User: How can a binder cover exposed aromatic rings while also satisfying the acidic and basic side chains around them? That is the problem at this site on a DUF3885 domain-containing protein from Tsukamurella.

Target: MRSQKAENVRSHTERASSKRDLAGIQRPTAADIAEFDAAWTRILGDTPLRAIDLRGVHNSRWVRLHSLPGSKRYADTEEEYAELLRRYFAVLDELRGDEEILTVVTCSFSFAMSPRPVRRSSLLTGLLPRPRYWRSVSEGEDEGEEQAWAHLYVHRVHRHAPALRELFRAVADERAFDVMVTDSAVSWVHHPYDGGSDLILATPAERDRVSELFAQWRSPWDHGL

Starting minibinder, 91 residues: DFEDNLASLLVLFRRFMKEAEKEGEGEFTEEEIEVMRTIYRIYRRNANKIDRDEMIEELAEELGISIDEAKEKFNQFLELAKSFIKDYLYR

In silico complex, binder last:
Amino acid sequence: MRSQKAENVRSHTERASSKRDLAGIQRPTAADIAEFDAAWTRILGDTPLRAIDLRGVHNSRWVRLHSLPGSKRYADTEEEYAELLRRYFAVLDELRGDEEILTVVTCSFSFAMSPRPVRRSSLLTGLLPRPRYWRSVSEGEDEGEEQAWAHLYVHRVHRHAPALRELFRAVADERAFDVMVTDSAVSWVHHPYDGGSDLILATPAERDRVSELFAQWRSPWDHGL
Amino acid sequence: DFEDNLASLLVLFRRFMKEAEKEGEGEFTEEEIEVMRTIYRIYRRNANKIDRDEMIEELAEELGISIDEAKEKFNQFLELAKSFIKDYLYR
Repeated sequence: MRSQKAENVRSHTERASSKRDLAGIQRPTAADIAEFDAAWTRILGDTPLRAIDLRGVHNSRWVRLHSLPGSKRYADTEEEYAELLRRYFAVLDELRGDEEILTVVTCSFSFAMSPRPVRRSSLLTGLLPRPRYWRSVSEGEDEGEEQAWAHLYVHRVHRHAPALRELFRAVADERAFDVMVTDSAVSWVHHPYDGGSDLILATPAERDRVSELFAQWRSPWDHGL
Repeated sequence: DFEDNLASLLVLFRRFMKEAEKEGEGEFTEEEIEVMRTIYRIYRRNANKIDRDEMIEELAEELGISIDEAKEKFNQFLELAKSFIKDYLYR
């Protein structure tokens, strides 16, 4: 109960001493992962699982939003980073509705014959210390020494967690790739990257609604990119 | 930072290189391909973890070139990979 009034209203000392002060990050339970996996399969299918593949498979539910005014791709100043982050969070606030805890999916890669997960990056370990492994997918066609794997991890992250803002900053800096944010029902997926965001909505009608709502951030070109 | 990002670049670059090759868009010289293959080999044999200085040292040894030359080739690879990934990711 974030609304635990005894924790929140009395003193900074109570907040500082909270065991839940991992800055809004929770480890998903095994049940959380099972429910997420079932929802993902029902909404988006058994494959693909990688953020970068969703647009090609779910094109009728896809919209791309640009990160900066005039469709500038990459932030160069702190003011531009602030605008990029503002847009990322404005999209999240629209899509999440009343949900306070978001589902975040992060990715690590390995080149190995074994599909076993490897240790996560120092960045992700520091920002999101309480993951639960979800799945590994083959990356490439599988040719002995060239075999690679993407390892996917699920996190439960409060919408105000400082780590979420830092993760988005890392995405904008190309220090993290294949980051997705979604809800527990997988009714929307937000895939931010340094040049913008790809959104996959639950239906084409919802895609059209969101596209219209954020029309000012859409591509000026007919192809939508 | 470096070691975290490199795996992502390597996986994405290889994936998009294969897509480009299928479309008849192979634009890489034999030298570029050899440098790329060498970087992948070094990365994999170091258990998917290697820092920048170690990568450059091993690249120099594998290619039989100076440390300065290896640094230049590695930086060129990074720029090429990032540019190529952006072209395909944002298509």

Advisor: The binder lays helix 1 across the target's Phe109, Phe111 and Phe177, with helix 2 alongside, while its tail reaches target Tyr74 and Tyr193. All structures and effects here are computed, and no binding has been measured.

User: What happens with binder Ala7 to Gly and Lys86 to Arg?

Advisor: Predicted affinity increases, making this mutant the current lead. Arg86 keeps lysine's contacts with target Tyr74 and Glu174 and adds a salt bridge to Asp194. Position 7 only grazes the target either way, so arginine's broader charged group is the likelier cause.

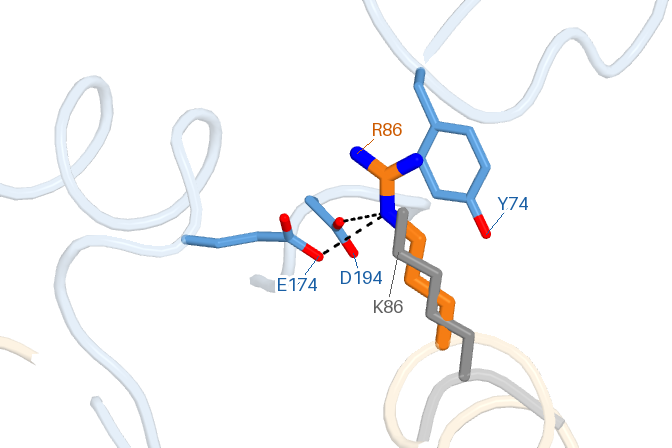
Lys86 to Arg, with the old side chain gray, the new one orange, and target Tyr74, Glu174 and Asp194 blue. The close-ups each come from a single predicted structure, whose polar contacts are dashed; the discussion ignores those that don't recur across predictions.

User: And Tyr40 to Ile with Lys49 to Tyr?

Advisor: This mutant is predicted to bind more tightly, and both replacements are kept. Isoleucine still rests against target Phe111. Tyr49 makes no lasting contact, but removing a positive charge beside target Arg119 may relieve repulsion.

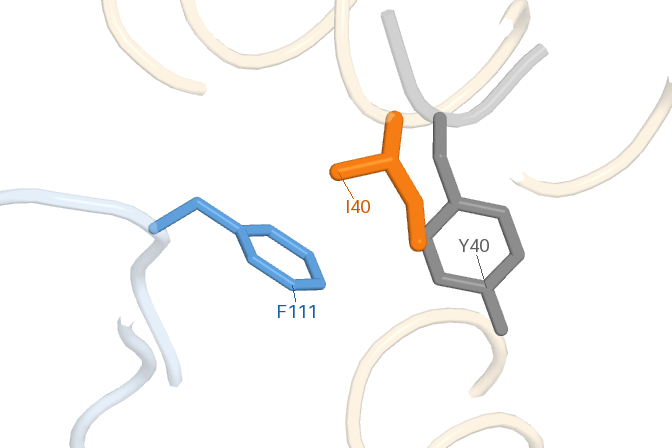
Tyr40 to Ile beside target Phe111.

User: What about Asp4 to Ile, Asn5 to Thr and Arg37 to Met?

Advisor: Predicted affinity decreases, so the current lead stays. Position 4 loses hydrogen bonds to target Ser122 and Leu123, position 5 its bond to target Glu174, and position 37 its salt bridge to target Glu146. Any of these losses could contribute.

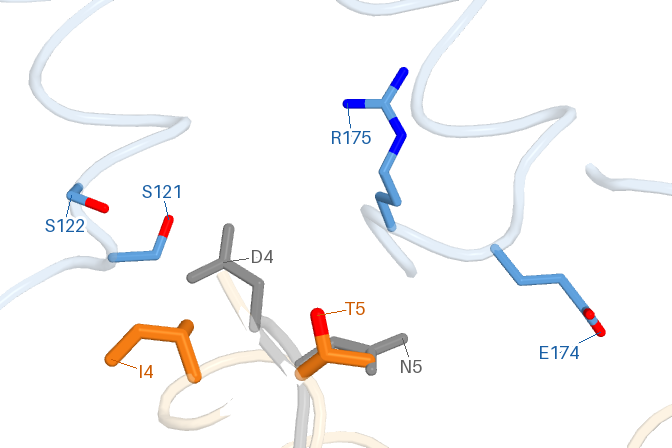
Asp4 to Ile and Asn5 to Thr near target Ser121, Ser122, Glu174 and Arg175, with the old binder overlaid on the new pose.

User: Val11 to Tyr with Arg41 to Phe?

Advisor: The pair is predicted to bind more weakly and is dropped. Val11 nestles among target Phe109, Phe111, Glu139 and Ala148. Tyrosine reaches target Arg50 and Trp149 but leaves Phe111, suggesting a poorer fit for the larger ring. Position 41 hardly engages the target in either form.

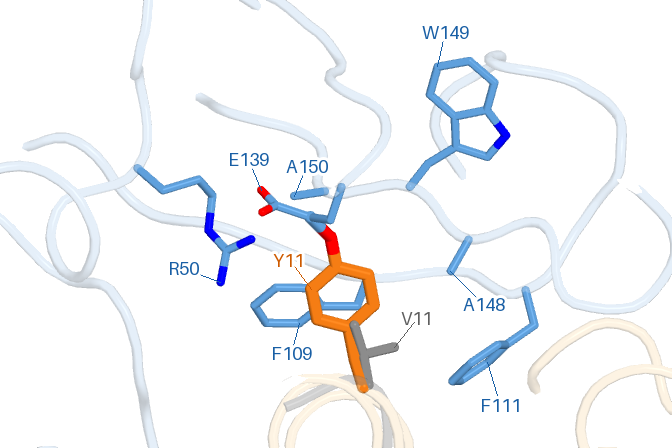
Val11 to Tyr among target Arg50, Phe109, Phe111 and Trp149.

User: Leu89 to Ala and Arg91 to Ala?

Advisor: Predicted affinity is about level, and the current lead stands. Position 89 gives up packing against target Tyr193, while Ala91 hydrogen-bonds through its backbone to target Arg64 and Arg73. Such bonds need no long side chain, which may explain the tolerance.

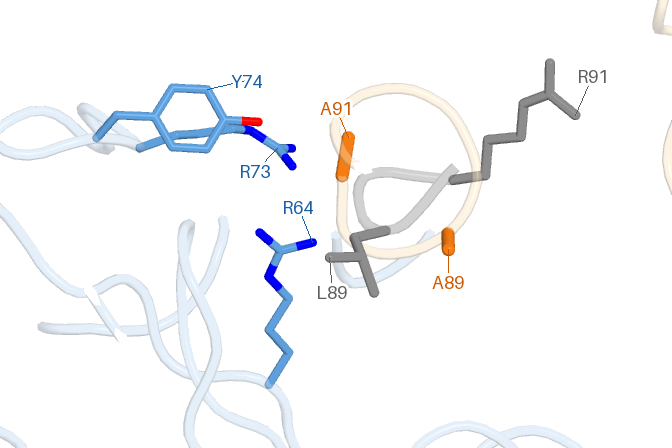
Leu89 to Ala and Arg91 to Ala near target Arg64, Arg73 and Tyr74, with the old binder overlaid on the new pose.

User: Arg86 to His alone?

Advisor: Little changes in predicted binding, so arginine stays. Histidine trades the salt bridges for hydrogen bonds to target Arg73 and Asp194 and still lies against Tyr74, apparently an even exchange.

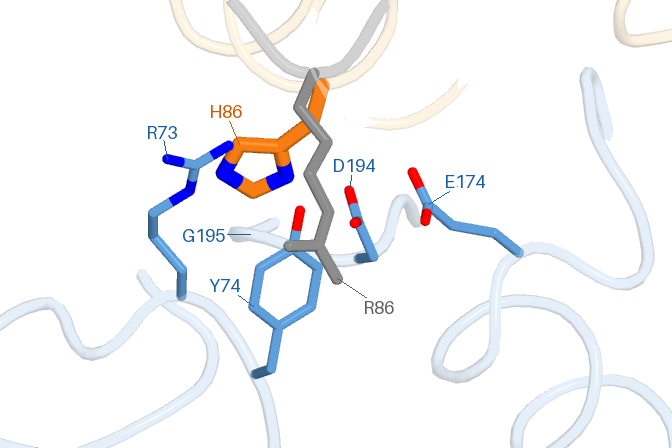
Arg86 to His near target Arg73, Tyr74, Glu174 and Asp194.

User: How about Arg14 to Glu with Arg15 to Lys?

Advisor: Predicted affinity decreases sharply, and neither is kept. Lys15 preserves the salt bridges to target Asp53 and Glu139. Glu14, however, puts negative charge beside target Asp142 and Glu146, formerly arginine's partners, so repulsion is the probable cause.

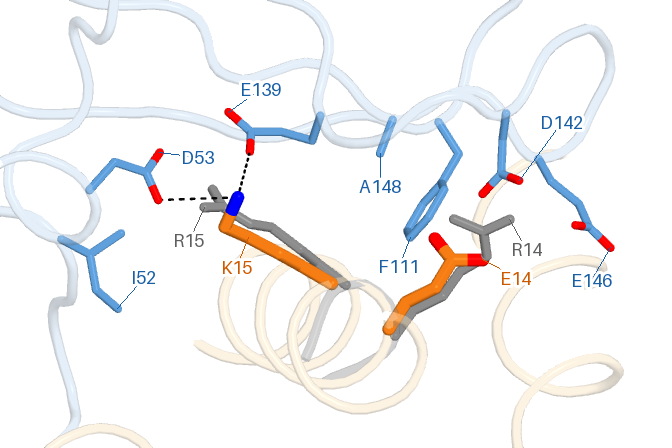
Arg14 to Glu and Arg15 to Lys near target Asp53, Glu139, Asp142 and Glu146.

User: Ser8 to Pro and Asn48 to Leu?

Advisor: This mutant is predicted to bind far more weakly and is set aside. Leu48 touches target Val118 but loses asparagine's hydrogen bond to the Phe111 backbone. Pro8 keeps serine's packing, though proline could strain helix 1. Either replacement might be responsible.

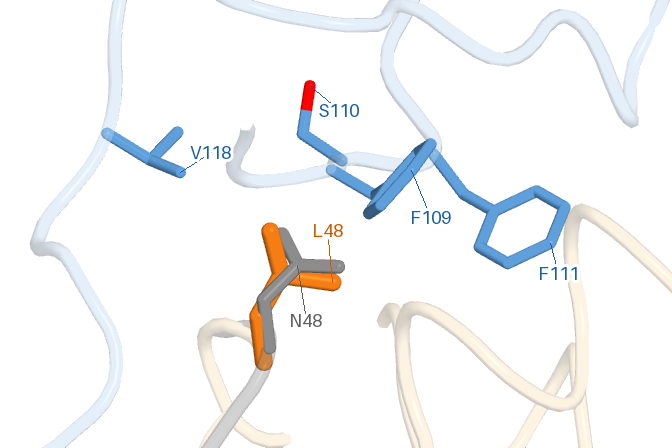
Asn48 to Leu near target Ser110, Phe111 and Val118.

User: Val11 to Glu with Arg14 to Pro?

Advisor: Far weaker binding is predicted, leaving the current lead in place. The mutant has no reliable placement, so its contacts cannot be read. Plausibly, glutamate is costly to bury against the target's rings, while proline removes salt bridges and distorts the helix.

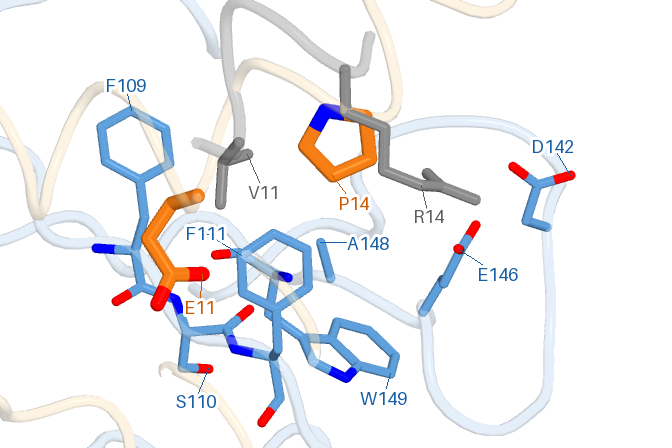
Val11 to Glu and Arg14 to Pro, overlaid on the earlier pose near target Phe109, Phe111, Asp142 and Glu146.

User: Asn48 to Asp and Arg86 to Glu?

Advisor: A large decrease in predicted affinity rules this pair out. Asp48 retains the bond to the target's Phe111 backbone. Glu86 pairs with target Arg73, but forfeits the bridges to Glu174 and Asp194 and may repel the latter, making it the stronger suspect.

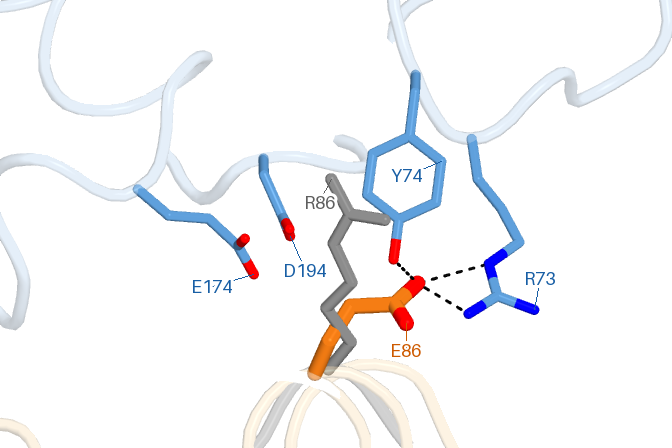
Arg86 to Glu near target Arg73, Tyr74, Glu174 and Asp194.

User: What do Arg37 to Lys and Arg41 to Lys do?

Advisor: They leave predicted affinity much the same and are not adopted. Neither lysine holds onto the target, but binder Arg44 takes over Arg37's salt bridge to target Glu146, perhaps compensating.

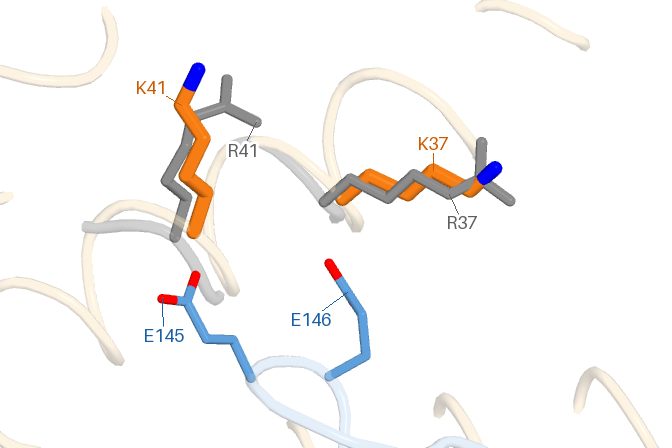
Arg37 to Lys and Arg41 to Lys near target Glu145 and Glu146.

User: Ser8 to Lys with Lys18 to Asp?

Advisor: The mutant is predicted to bind about as well as the current lead, which stays. Lys8, like serine, lies against target Phe109 and Phe177. Position 18, previously just brushing target Asp142, now brings like charge near target Glu143, without an evident net cost.

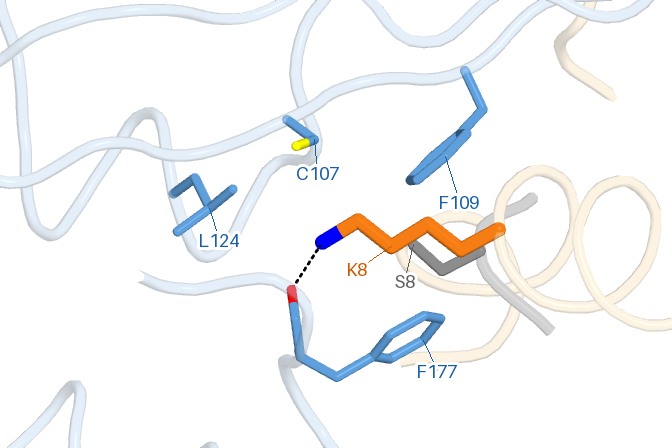
Ser8 to Lys near target Phe109 and Phe177.

User: Leu12 to Asn alone?

Advisor: Predicted affinity increases, and this becomes the current lead. Leucine's packing against target Phe177 gives way to a hydrogen bond with target Arg50. A polar amide seems better suited to this border between aromatic and charged surface.

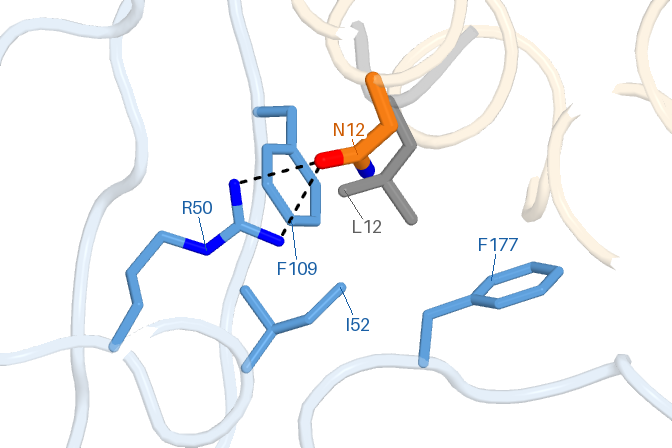
Leu12 to Asn near target Arg50, Ile52, Phe109 and Phe177.

User: Asp4 to Tyr and Ile40 to Met?

Advisor: Weaker binding is predicted, so both are discarded. Met40 still meets target Phe111, but Tyr4 finds no stable partner. Losing aspartate's hydrogen bonds to target Ser122 and Leu123, with nothing in their place, may explain the result.

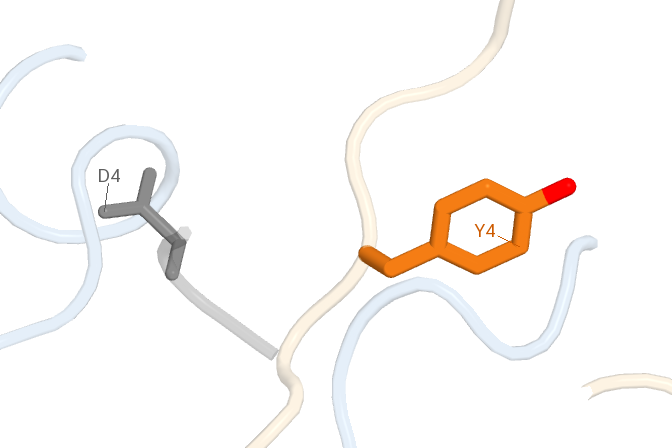
Asp4 to Tyr, with the old binder overlaid on the new pose and no target residue near enough to draw.

User: And Asp4 to Asn?

Advisor: Predicted affinity holds roughly steady, and aspartate remains. Asparagine loses the bonds to the target backbone but still hydrogen-bonds to Ser122 and touches Leu123, suggesting the charge is dispensable.

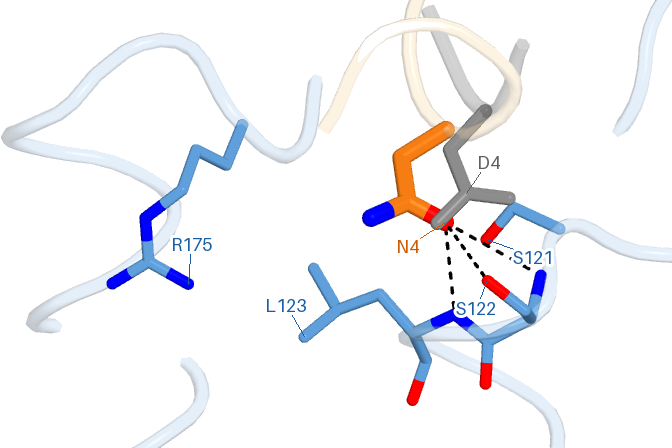
Asp4 to Asn near target Ser121, Ser122 and Leu123.

User: Asn5 to Val, Arg44 to Ala and Leu89 to Ala?

Advisor: This mutant is predicted to bind more tightly and becomes the current lead. Val5 keeps the contact with target Arg175, and Ala89 the backbone bond to target Arg55. Position 44 leaves target Phe111 and Glu145 for Glu146, while binder Arg14, Lys18 and Arg37 gain salt bridges to that Glu145. Removing the bulky arginine may give them access, though no replacement is tested alone.

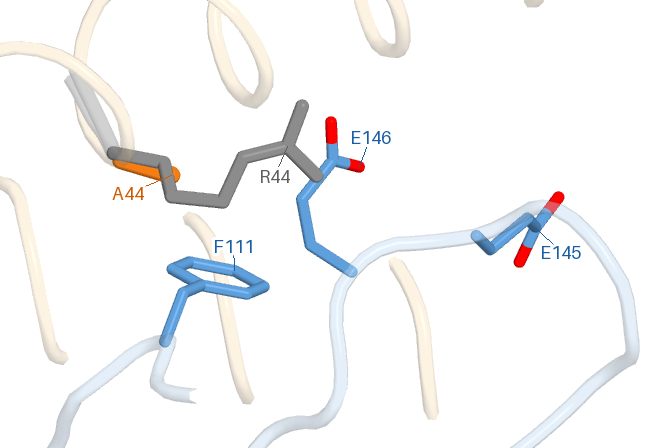
Arg44 to Ala near target Phe111, Glu145 and Glu146.

User: Asp4 to Tyr with Gly7 to Val?

Advisor: Predicted affinity is essentially unchanged, so neither is carried forward. This time Tyr4 swaps aspartate's hydrogen bonds for ones to the backbone of target Cys107 and Phe177, and Val7 reaches across target Phe109 to Phe111. Binder Arg14 and Lys18 lose their bridges to target Glu145, possibly offsetting the gains.

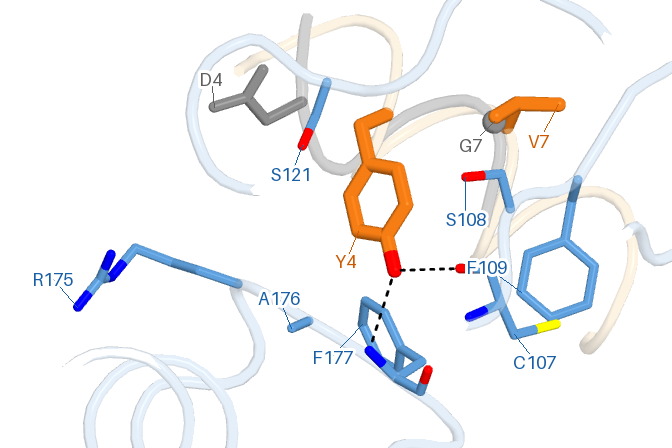
Asp4 to Tyr and Gly7 to Val near target Cys107, Phe109, Ser121 and Phe177.

User: Which design comes out best overall?

Advisor: The current lead, carrying Val5, Gly7, Asn12, Ile40, Ala44, Tyr49, Arg86 and Ala89. It is predicted to bind far more tightly than the start, with a confidently modelled interface.

Final sequence: DFEDVLGSLLVNFRRFMKEAEKEGEGEFTEEEIEVMRTIIRIYARNANYIDRDEMIEELAEELGISIDEAKEKFNQFLELAKSFIRDYAYR

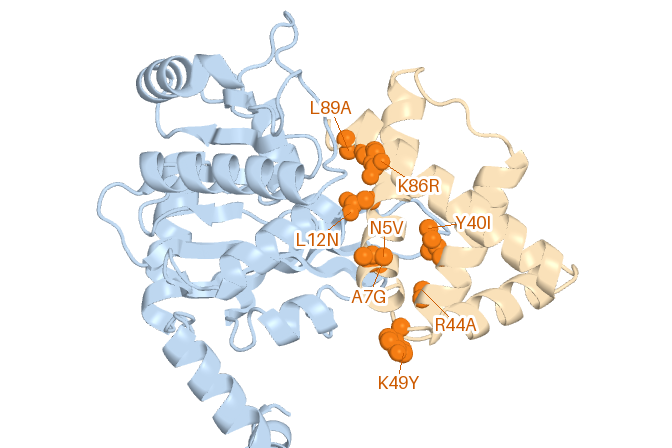
The final complex, with the target pale blue, the binder pale orange and side chains that differ from the start as orange spheres.

User: So what does this target want from a binder?

Advisor: The predictions favor a nonpolar center with polar edges. Binder Leu9, Leu10, a compact Val11, Ile40 and Tyr43 cover the target's phenylalanines, while binder Tyr90 lies against target Phe177 and Tyr193. Around them, positions 4, 12 and 48 suit side chains that form hydrogen bonds. Positive residues at 14 and 15 match the target's acids, and 86 takes arginine or histidine. Positions 89 and 91 bond through their backbone and tolerate alanine.

The predictions disfavor glutamate at 14 or 86, bulk or charge at 11, proline in helix 1, and leaving 4 or 48 without hydrogen bonds. Each of these warnings is inferred from mutants with several replacements.